# A nanobody against a DUF2690 protein, side chain by side chain

The target, a DUF2690 domain-containing protein from Micromonosporaceae: MRIRPLAATATSATIGLALALAPVTPAAAYSGYGYDNQDPYATGCASSQVLLETVDIGTYSGVSVGTGYLWYSRSCGTNWISVRTKYASPSGWAGGITTNIYRDTPSGQALFTWTRPWVAGAVSWSDMLYAPVECVRAVGSVDSDHGVGVGWIHQPGC

The starting binder, a nanobody: QVQLVESGGGVVQAGGSLRLSCAASGSNFRIAVMAWYRQAPGNVRRLVAAISTGNGSINYEDSVRGRFTISRDNAENTVSLQMNSLKPEDTAIYYCNVLYRYLSKAPFQESWGQGTQVTVSS

Backbone model:
Amino acid sequence: MRIRPLAATATSATIGLALALAPVTPAAAYSGYGYDNQDPYATGCASSQVLLETVDIGTYSGVSVGTGYLWYSRSCGTNWISVRTKYASPSGWAGGITTNIYRDTPSGQALFTWTRPWVAGAVSWSDMLYAPVECVRAVGSVDSDHGVGVGWIHQPGC
Amino acid sequence: QVQLVESGGGVVQAGGSLRLSCAASGSNFRIAVMAWYRQAPGNVRRLVAAISTGNGSINYEDSVRGRFTISRDNAENTVSLQMNSLKPEDTAIYYCNVLYRYLSKAPFQESWGQGTQVTVSS
């Protein structure tokens, strides 16, 4: 379950002049690097998602607190990271789930932080980076009563 | 286009084992994910197991976890699926799948094998 403020997802829908011959497809306003920092679900990019890689998100002491997932959209050429937590948000301190993805050339970054509360099994995700031919680096982190876990994802095929 | 050659299917009694193999060939490509899917009669094609080349993660469908083992040979671009403790419910066409990209500026592409029949009799 993901709760994210409705940051304005720009959708360009032409309203008012309907041609009855074909359905009006809400055009994604985005192409290429215009996808950077757009939501994978609101854009429809996640409908063609492929899982590229996973990582255990473990604390320094070796306790697993979540799993990171690197996604690729076949239709959009975009990448994002999601994190599923193993435990609910920590009880005695401010906590967060962080998803962070980088493209080095051309430089780009998408970061999202979900601040508590969350239940065990919650899923958080970053916005996208367009990188059909580029390599990305991604990292997830999860705060818990078992400590802070961090996991780096190395993109396969790089 | 990367070409895939599958082998190892057949007929086996319940409780038996089979090993599927799939070799990827082509020029100037990098593999991202190698996977096995299966399609039982009347059903959609579903993931059985996948292995990624980044961190090296392996993912299994719940119903095969502990019975099937996916492995990869980097030198030969070959993925194998060792299937133990086979059940009649494992009867399906098994497809090799490779997600890859060419070294020259191409997005990720996908190739499928021709499919190999696995039949588990009671």

The site on the target combines strand residues Val50 to Val55 and Tyr72 with loop residues Arg74, Ala131 to Cys135, and the tail from Gln155 to Cys158. Nanobody numbering is sequential and follows no antibody scheme. Every structure and binding effect here is computed, not measured. Each mutant is built on the best binder so far, the working design, and compared with it.

## CDR1 and CDR2 at the tail and strand

The p.Ala32Phe mutant's predicted grip on the target is far looser than before. In CDR1, Ala32 rests its methyl group against the target's Pro156. With phenylalanine there, no convincing complex emerges, which suggests too little room for an aromatic ring.

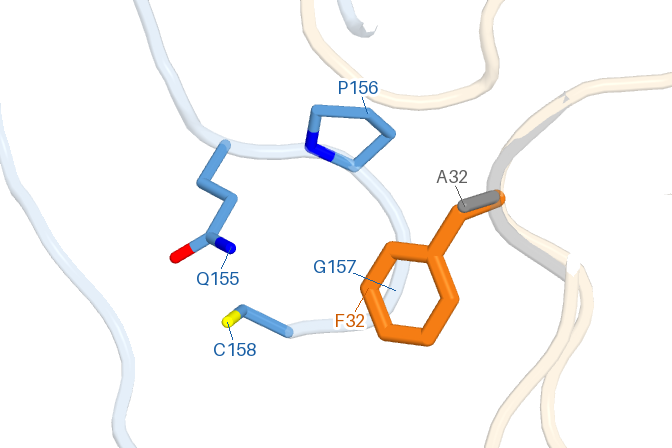
Here p.Ala32Phe is laid onto the earlier pose near target Gln155 to Cys158, with the old side chain gray, the new one orange and target residues blue. Dashes in these pictures mark polar contacts in a single prediction; the discussion ignores those that don't recur across predictions.

For p.Ser57Arg + p.Lys105Met, the computed verdict is a large loss. Ser57 in CDR2 hydrogen-bonds to the target's Glu53 and Thr54, while Lys105 in CDR3 only grazes target Val133. The mutant has no reliable pose. Arginine may be too long to replace serine's close-range bonds, though either mutation could be responsible.

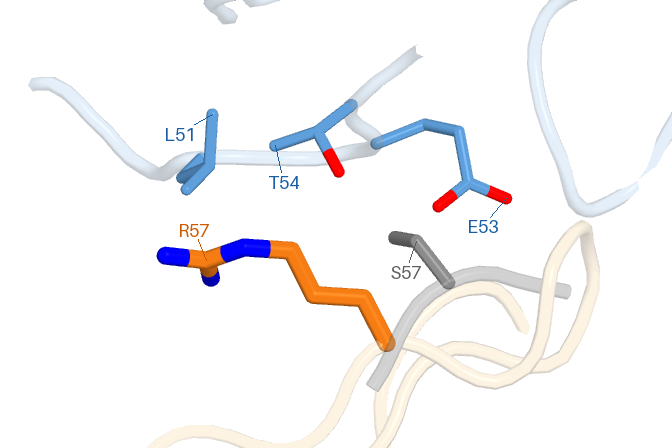
The p.Ser57Arg mutation is shown with target Leu51, Glu53 and Thr54.

Let's talk about p.Ser57Asp. It badly hurts predicted binding, leaving the nanobody's placement uncertain. Aspartate removes a hydroxyl donor and would put a negative charge beside the target's Glu53. Together with the arginine mutant, this hints that the position needs a small, neutral hydrogen-bonding group.

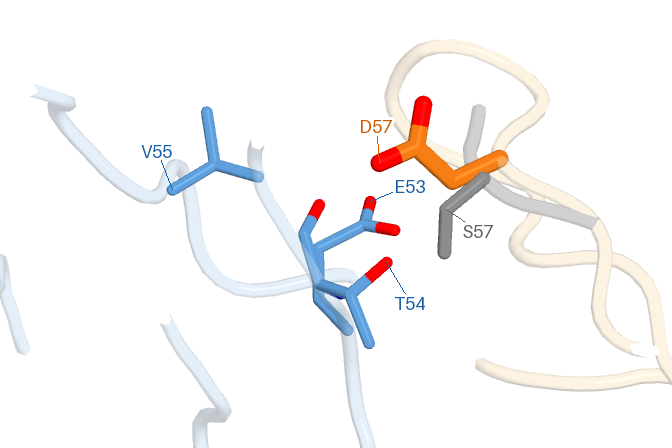
The p.Ser57Asp mutation is laid onto the earlier pose beside target Glu53, Thr54 and Val55.

## CDR3 and the CDR2 turn

With p.Arg101Tyr, predicted affinity is roughly maintained. Arg101 in CDR3 lies against the target's Val133 and hydrogen-bonds to the backbone of Glu134. Tyr101 does neither: the nanobody adopts a different pose, in which the ring just brushes target Val148. The tie therefore doesn't show that tyrosine can do arginine's job, and the working design keeps Arg101.

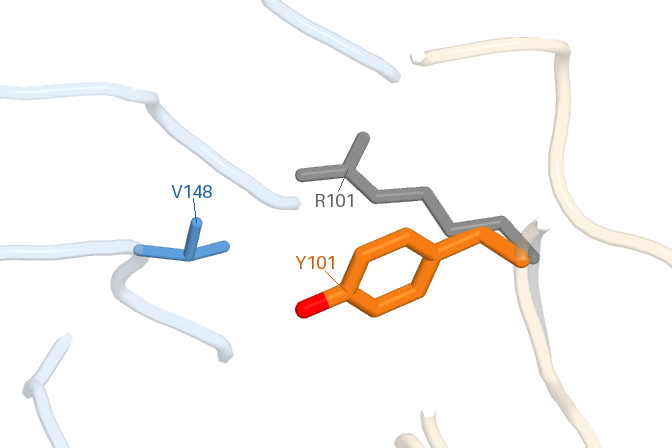
The p.Arg101Tyr mutation is shown near target Val148, with the old binder laid onto the new pose.

Against the working design, p.Arg101Ser likely loses on binding by a wide margin. No dependable pose is found. Serine is probably too short to cover the target's Val133 or reach the Glu134 backbone, and unlike the tyrosine mutant, this one finds no alternative arrangement.

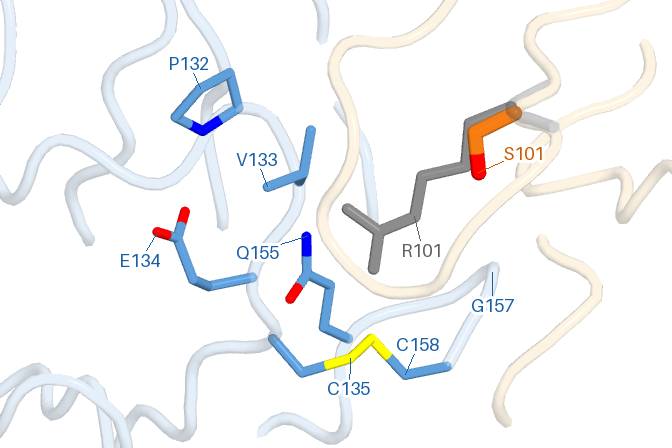
The p.Arg101Ser mutation is laid onto the earlier pose near target Pro132 to Cys135, Gln155, Gly157 and Cys158.

The p.Gly54Ser mutant is expected to hold the target much more loosely. Gly54 in CDR2 hydrogen-bonds through its backbone to the target's Glu53, and the serine version has no settled pose. Glycine fits tight spaces and allows backbone angles that other residues resist, and either property could matter here.

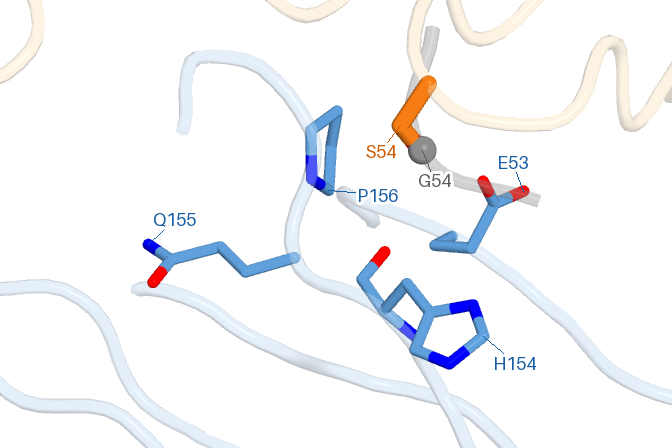
The p.Gly54Ser mutation is laid onto the earlier pose near target Glu53 and His154 to Pro156.

The predicted verdict on p.Ala106Asp is a heavy loss. Ala106 in CDR3 makes only glancing contact with the target's Pro132 and Val133, yet the mutant yields no credible complex. A carboxylate beside those nonpolar residues may give up water without gaining a partner.

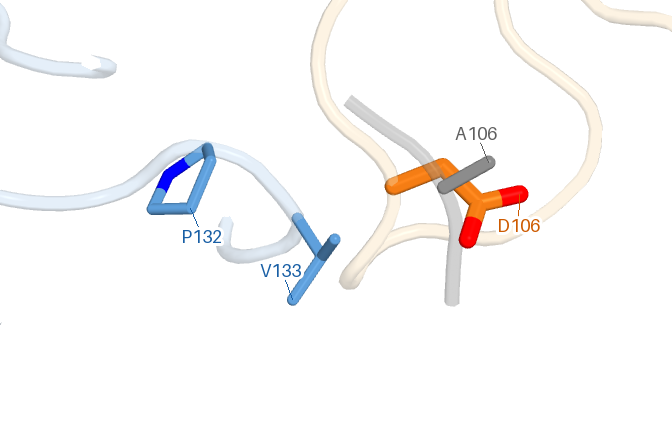
The p.Ala106Asp mutation is laid onto the earlier pose beside target Pro132 and Val133.

Consider p.Gly54Arg. It sharply weakens modelled binding. Arginine could in principle pair with the target's Glu53, which the glycine backbone contacts, but no well-defined pose results. Since little serine also fares poorly, the likelier problem is having a side chain here at all.

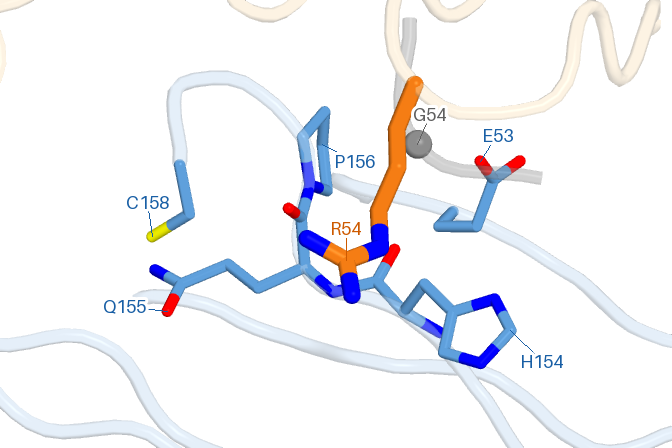
The p.Gly54Arg mutation is laid onto the earlier pose near target Glu53, His154 to Pro156, and Cys158.

## The rim and the hydrophobic patch

With p.Ile58Thr + p.Ser104Asn, predicted affinity improves. Neither position, in CDR2 and CDR3 respectively, touches the target consistently before or after, but contacts shift elsewhere. The binder's Arg30 now leans on target Cys158, framework Tyr37 hydrogen-bonds to target Arg74, and Ser52 hydrogen-bonds to target Glu53. Meanwhile, Gly54 loses its bond to Glu53, and Asn55 lets go of the backbone of target Trp152 and His154.

The loops may be settling differently, though the contacts don't reveal why, and neither mutation can be credited alone. Both enter the working design.

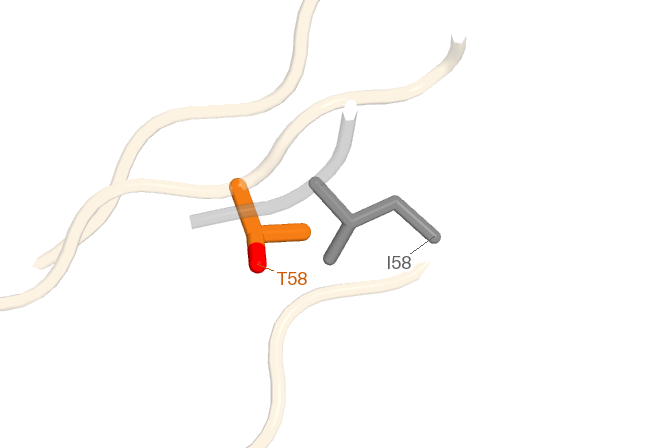
The p.Ile58Thr mutation is shown, with no target residue close enough to draw.

Compared with this updated design, p.Ser52Arg + p.Leu99Glu is predicted to lose heavily on binding. Ser52 sits against the target's Glu53 and hydrogen-bonds to it, while Leu99 in CDR3 lightly touches target Val50 and Leu52. The mutant has no trustworthy pose. Arginine may crowd the strand, or glutamate may be ill suited to the greasy patch; the pair can't separate these explanations.

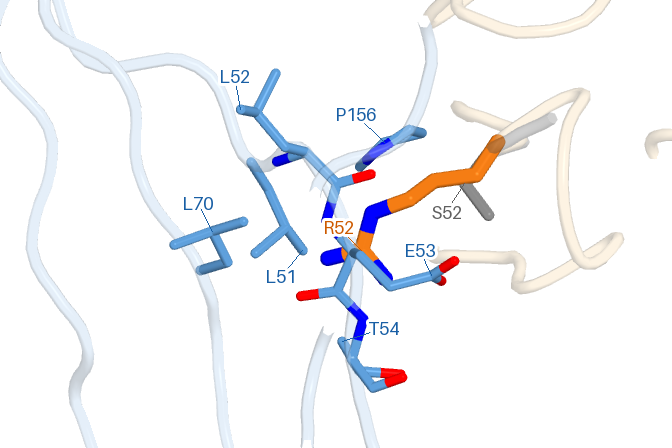
The p.Ser52Arg mutation is laid onto the earlier pose near target Leu51 to Thr54, Leu70 and Pro156.

The p.Val33Ile mutant's computed grip is far weaker than the working design's. Val33 in CDR1 nestles against the target's Leu52. Isoleucine keeps the hydrophobic, branched character and adds just one carbon, yet the pose becomes uncertain. The fit here seems to leave very little spare room.

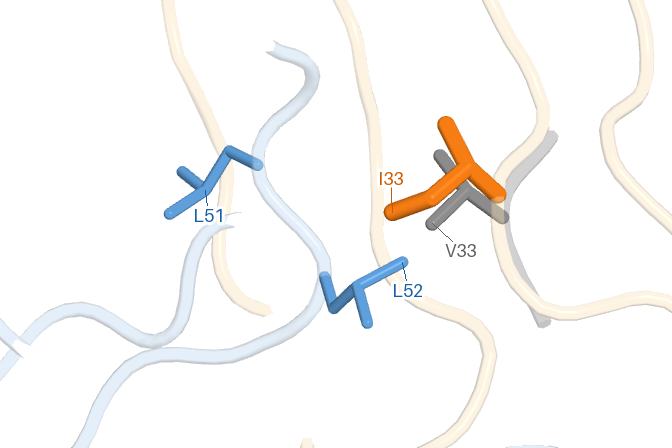
The p.Val33Ile mutation is shown beside target Leu51 and Leu52.

For p.Phe108Met, the predicted verdict is a large gain. In the working design, Phe108 in CDR3 presses against the target's Tyr72 and Gln155. Met108 keeps the Tyr72 contact, drops Gln155 and forms a backbone-to-backbone hydrogen bond with target Pro132. Elsewhere, the binder's Arg101 gains a bond to the backbone of target Ala131, and Ser57 settles against target Thr54.

A flexible hydrophobic chain plausibly lets CDR3 sit closer to the target's loop than a rigid ring does. The working design takes on Met108.

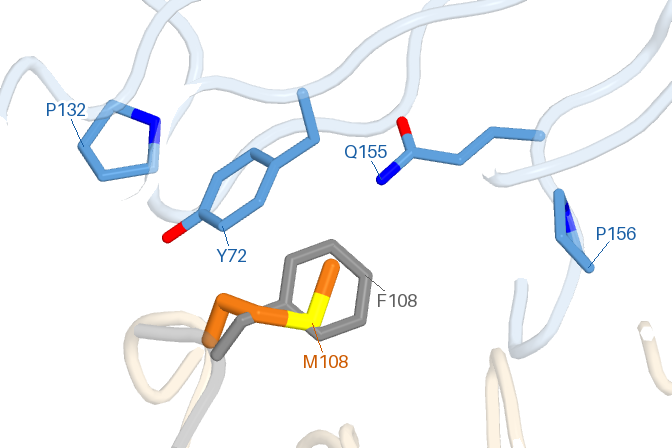
The p.Phe108Met mutation is shown with target Tyr72, Pro132, Gln155 and Pro156.

## Around the target's Pro156 and Glu53

Now take p.Ile31Arg + p.Ala32Leu. The pair greatly harms predicted binding, and no clear pose remains. Ile31 skims the target's Pro156 and Gly157, and Ala32 rests on Pro156. Crowding by leucine would fit the earlier phenylalanine result, although the new charge at position 31 may also contribute.

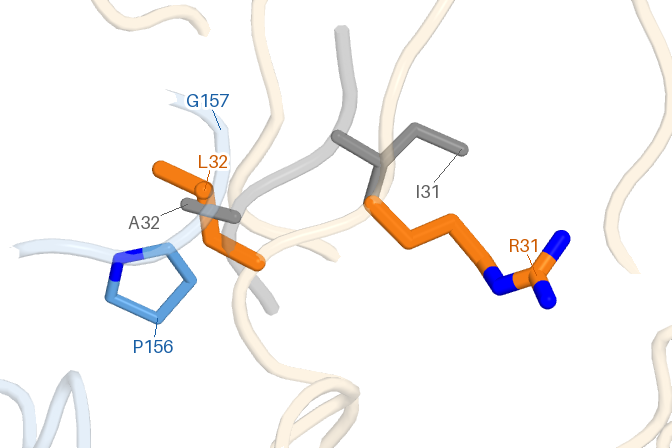
The p.Ile31Arg + p.Ala32Leu mutations are shown beside target Pro156 and Gly157.

With p.Gly54His, expected affinity worsens steeply. By now Gly54 makes only faint contact with the target's Glu53 and Pro156, yet histidine leaves the complex poorly defined. Like the serine and arginine results, this points to glycine's size or flexibility mattering more than any bond it makes.

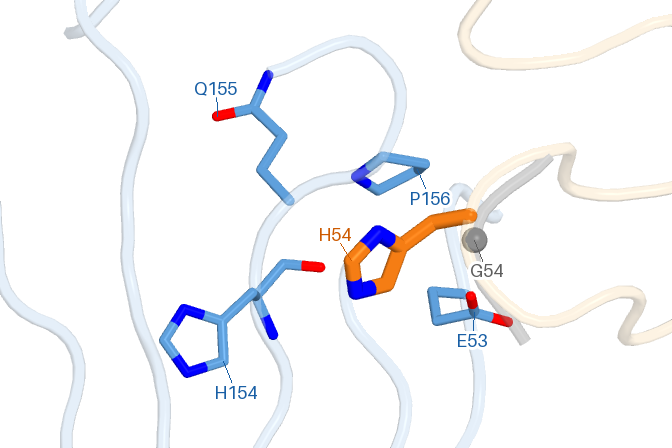
The p.Gly54His mutation is laid onto the earlier pose near target Glu53 and His154 to Pro156.

Against the working design, p.Arg30Ile + p.Asn55Thr likely binds far less well. Arg30 lies along the target's Gly157 and hydrogen-bonds to the Cys158 backbone. Asn55 contacts target Glu53 and bonds to the Thr54 backbone. The mutant cannot be placed reliably. Isoleucine has no side-chain donor and threonine has less reach than asparagine, so either could be the cause.

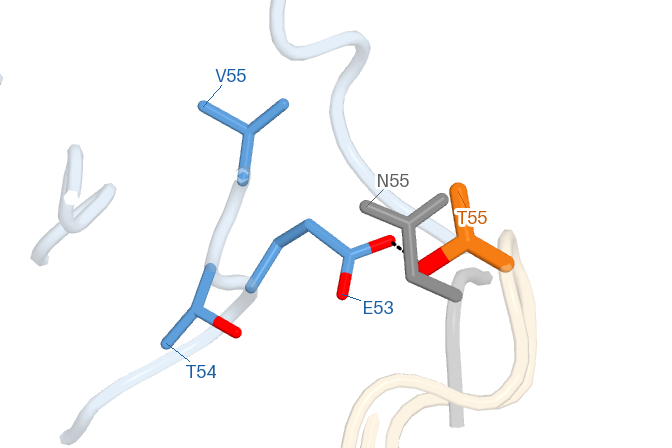
The p.Asn55Thr mutation is shown with target Glu53, Thr54 and Val55.

## What this target wants

The best design overall carries p.Ile58Thr + p.Ser104Asn + p.Phe108Met. It is predicted to bind far better than the starting nanobody, with a confidently modelled interface.

Its sequence: QVQLVESGGGVVQAGGSLRLSCAASGSNFRIAVMAWYRQAPGNVRRLVAAISTGNGSTNYEDSVRGRFTISRDNAENTVSLQMNSLKPEDTAIYYCNVLYRYLNKAPMQESWGQGTQVTVSS

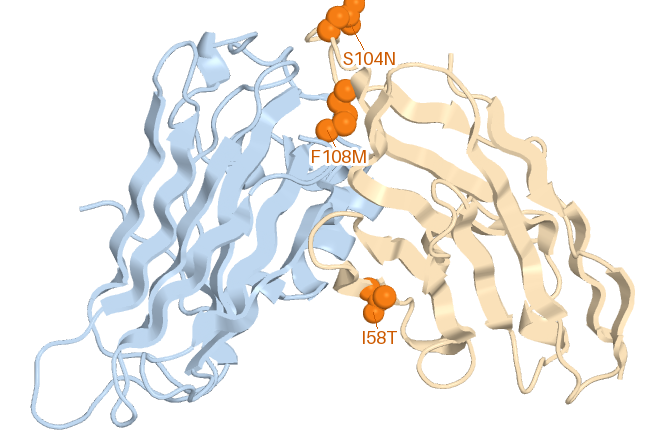
The whole final complex shows the target in pale blue, the binder in pale orange and the side chains that differ from the start as orange spheres.

Along the target's strand, the predictions favor compact, neutral polar residues: the binder's Ser52, Asn55 and Ser57 bond to Glu53 or Thr54, with glycine kept at position 54. They also favor closely fitted hydrophobic groups, with Ala32 on target Pro156, Val33 on Leu52 and Leu99 on Val50.

Longer side chains suit the target's exposed backbone. The binder's Arg30 reaches Cys158, and Arg101 bonds along Ala131 to Glu134. Binder Pro107 covers target Pro132 and Val133, while flexible Met108 is preferred to phenylalanine against Tyr72. The target's Arg74 takes a salt bridge from binder Glu110 and a hydrogen bond from Tyr37. Thr58 and Asn104 are supported only as a pair.

The predictions argue against extra bulk at binder positions 32 and 33, side chains at 54, aspartate at 57 or 106, and shortening Arg101 to serine.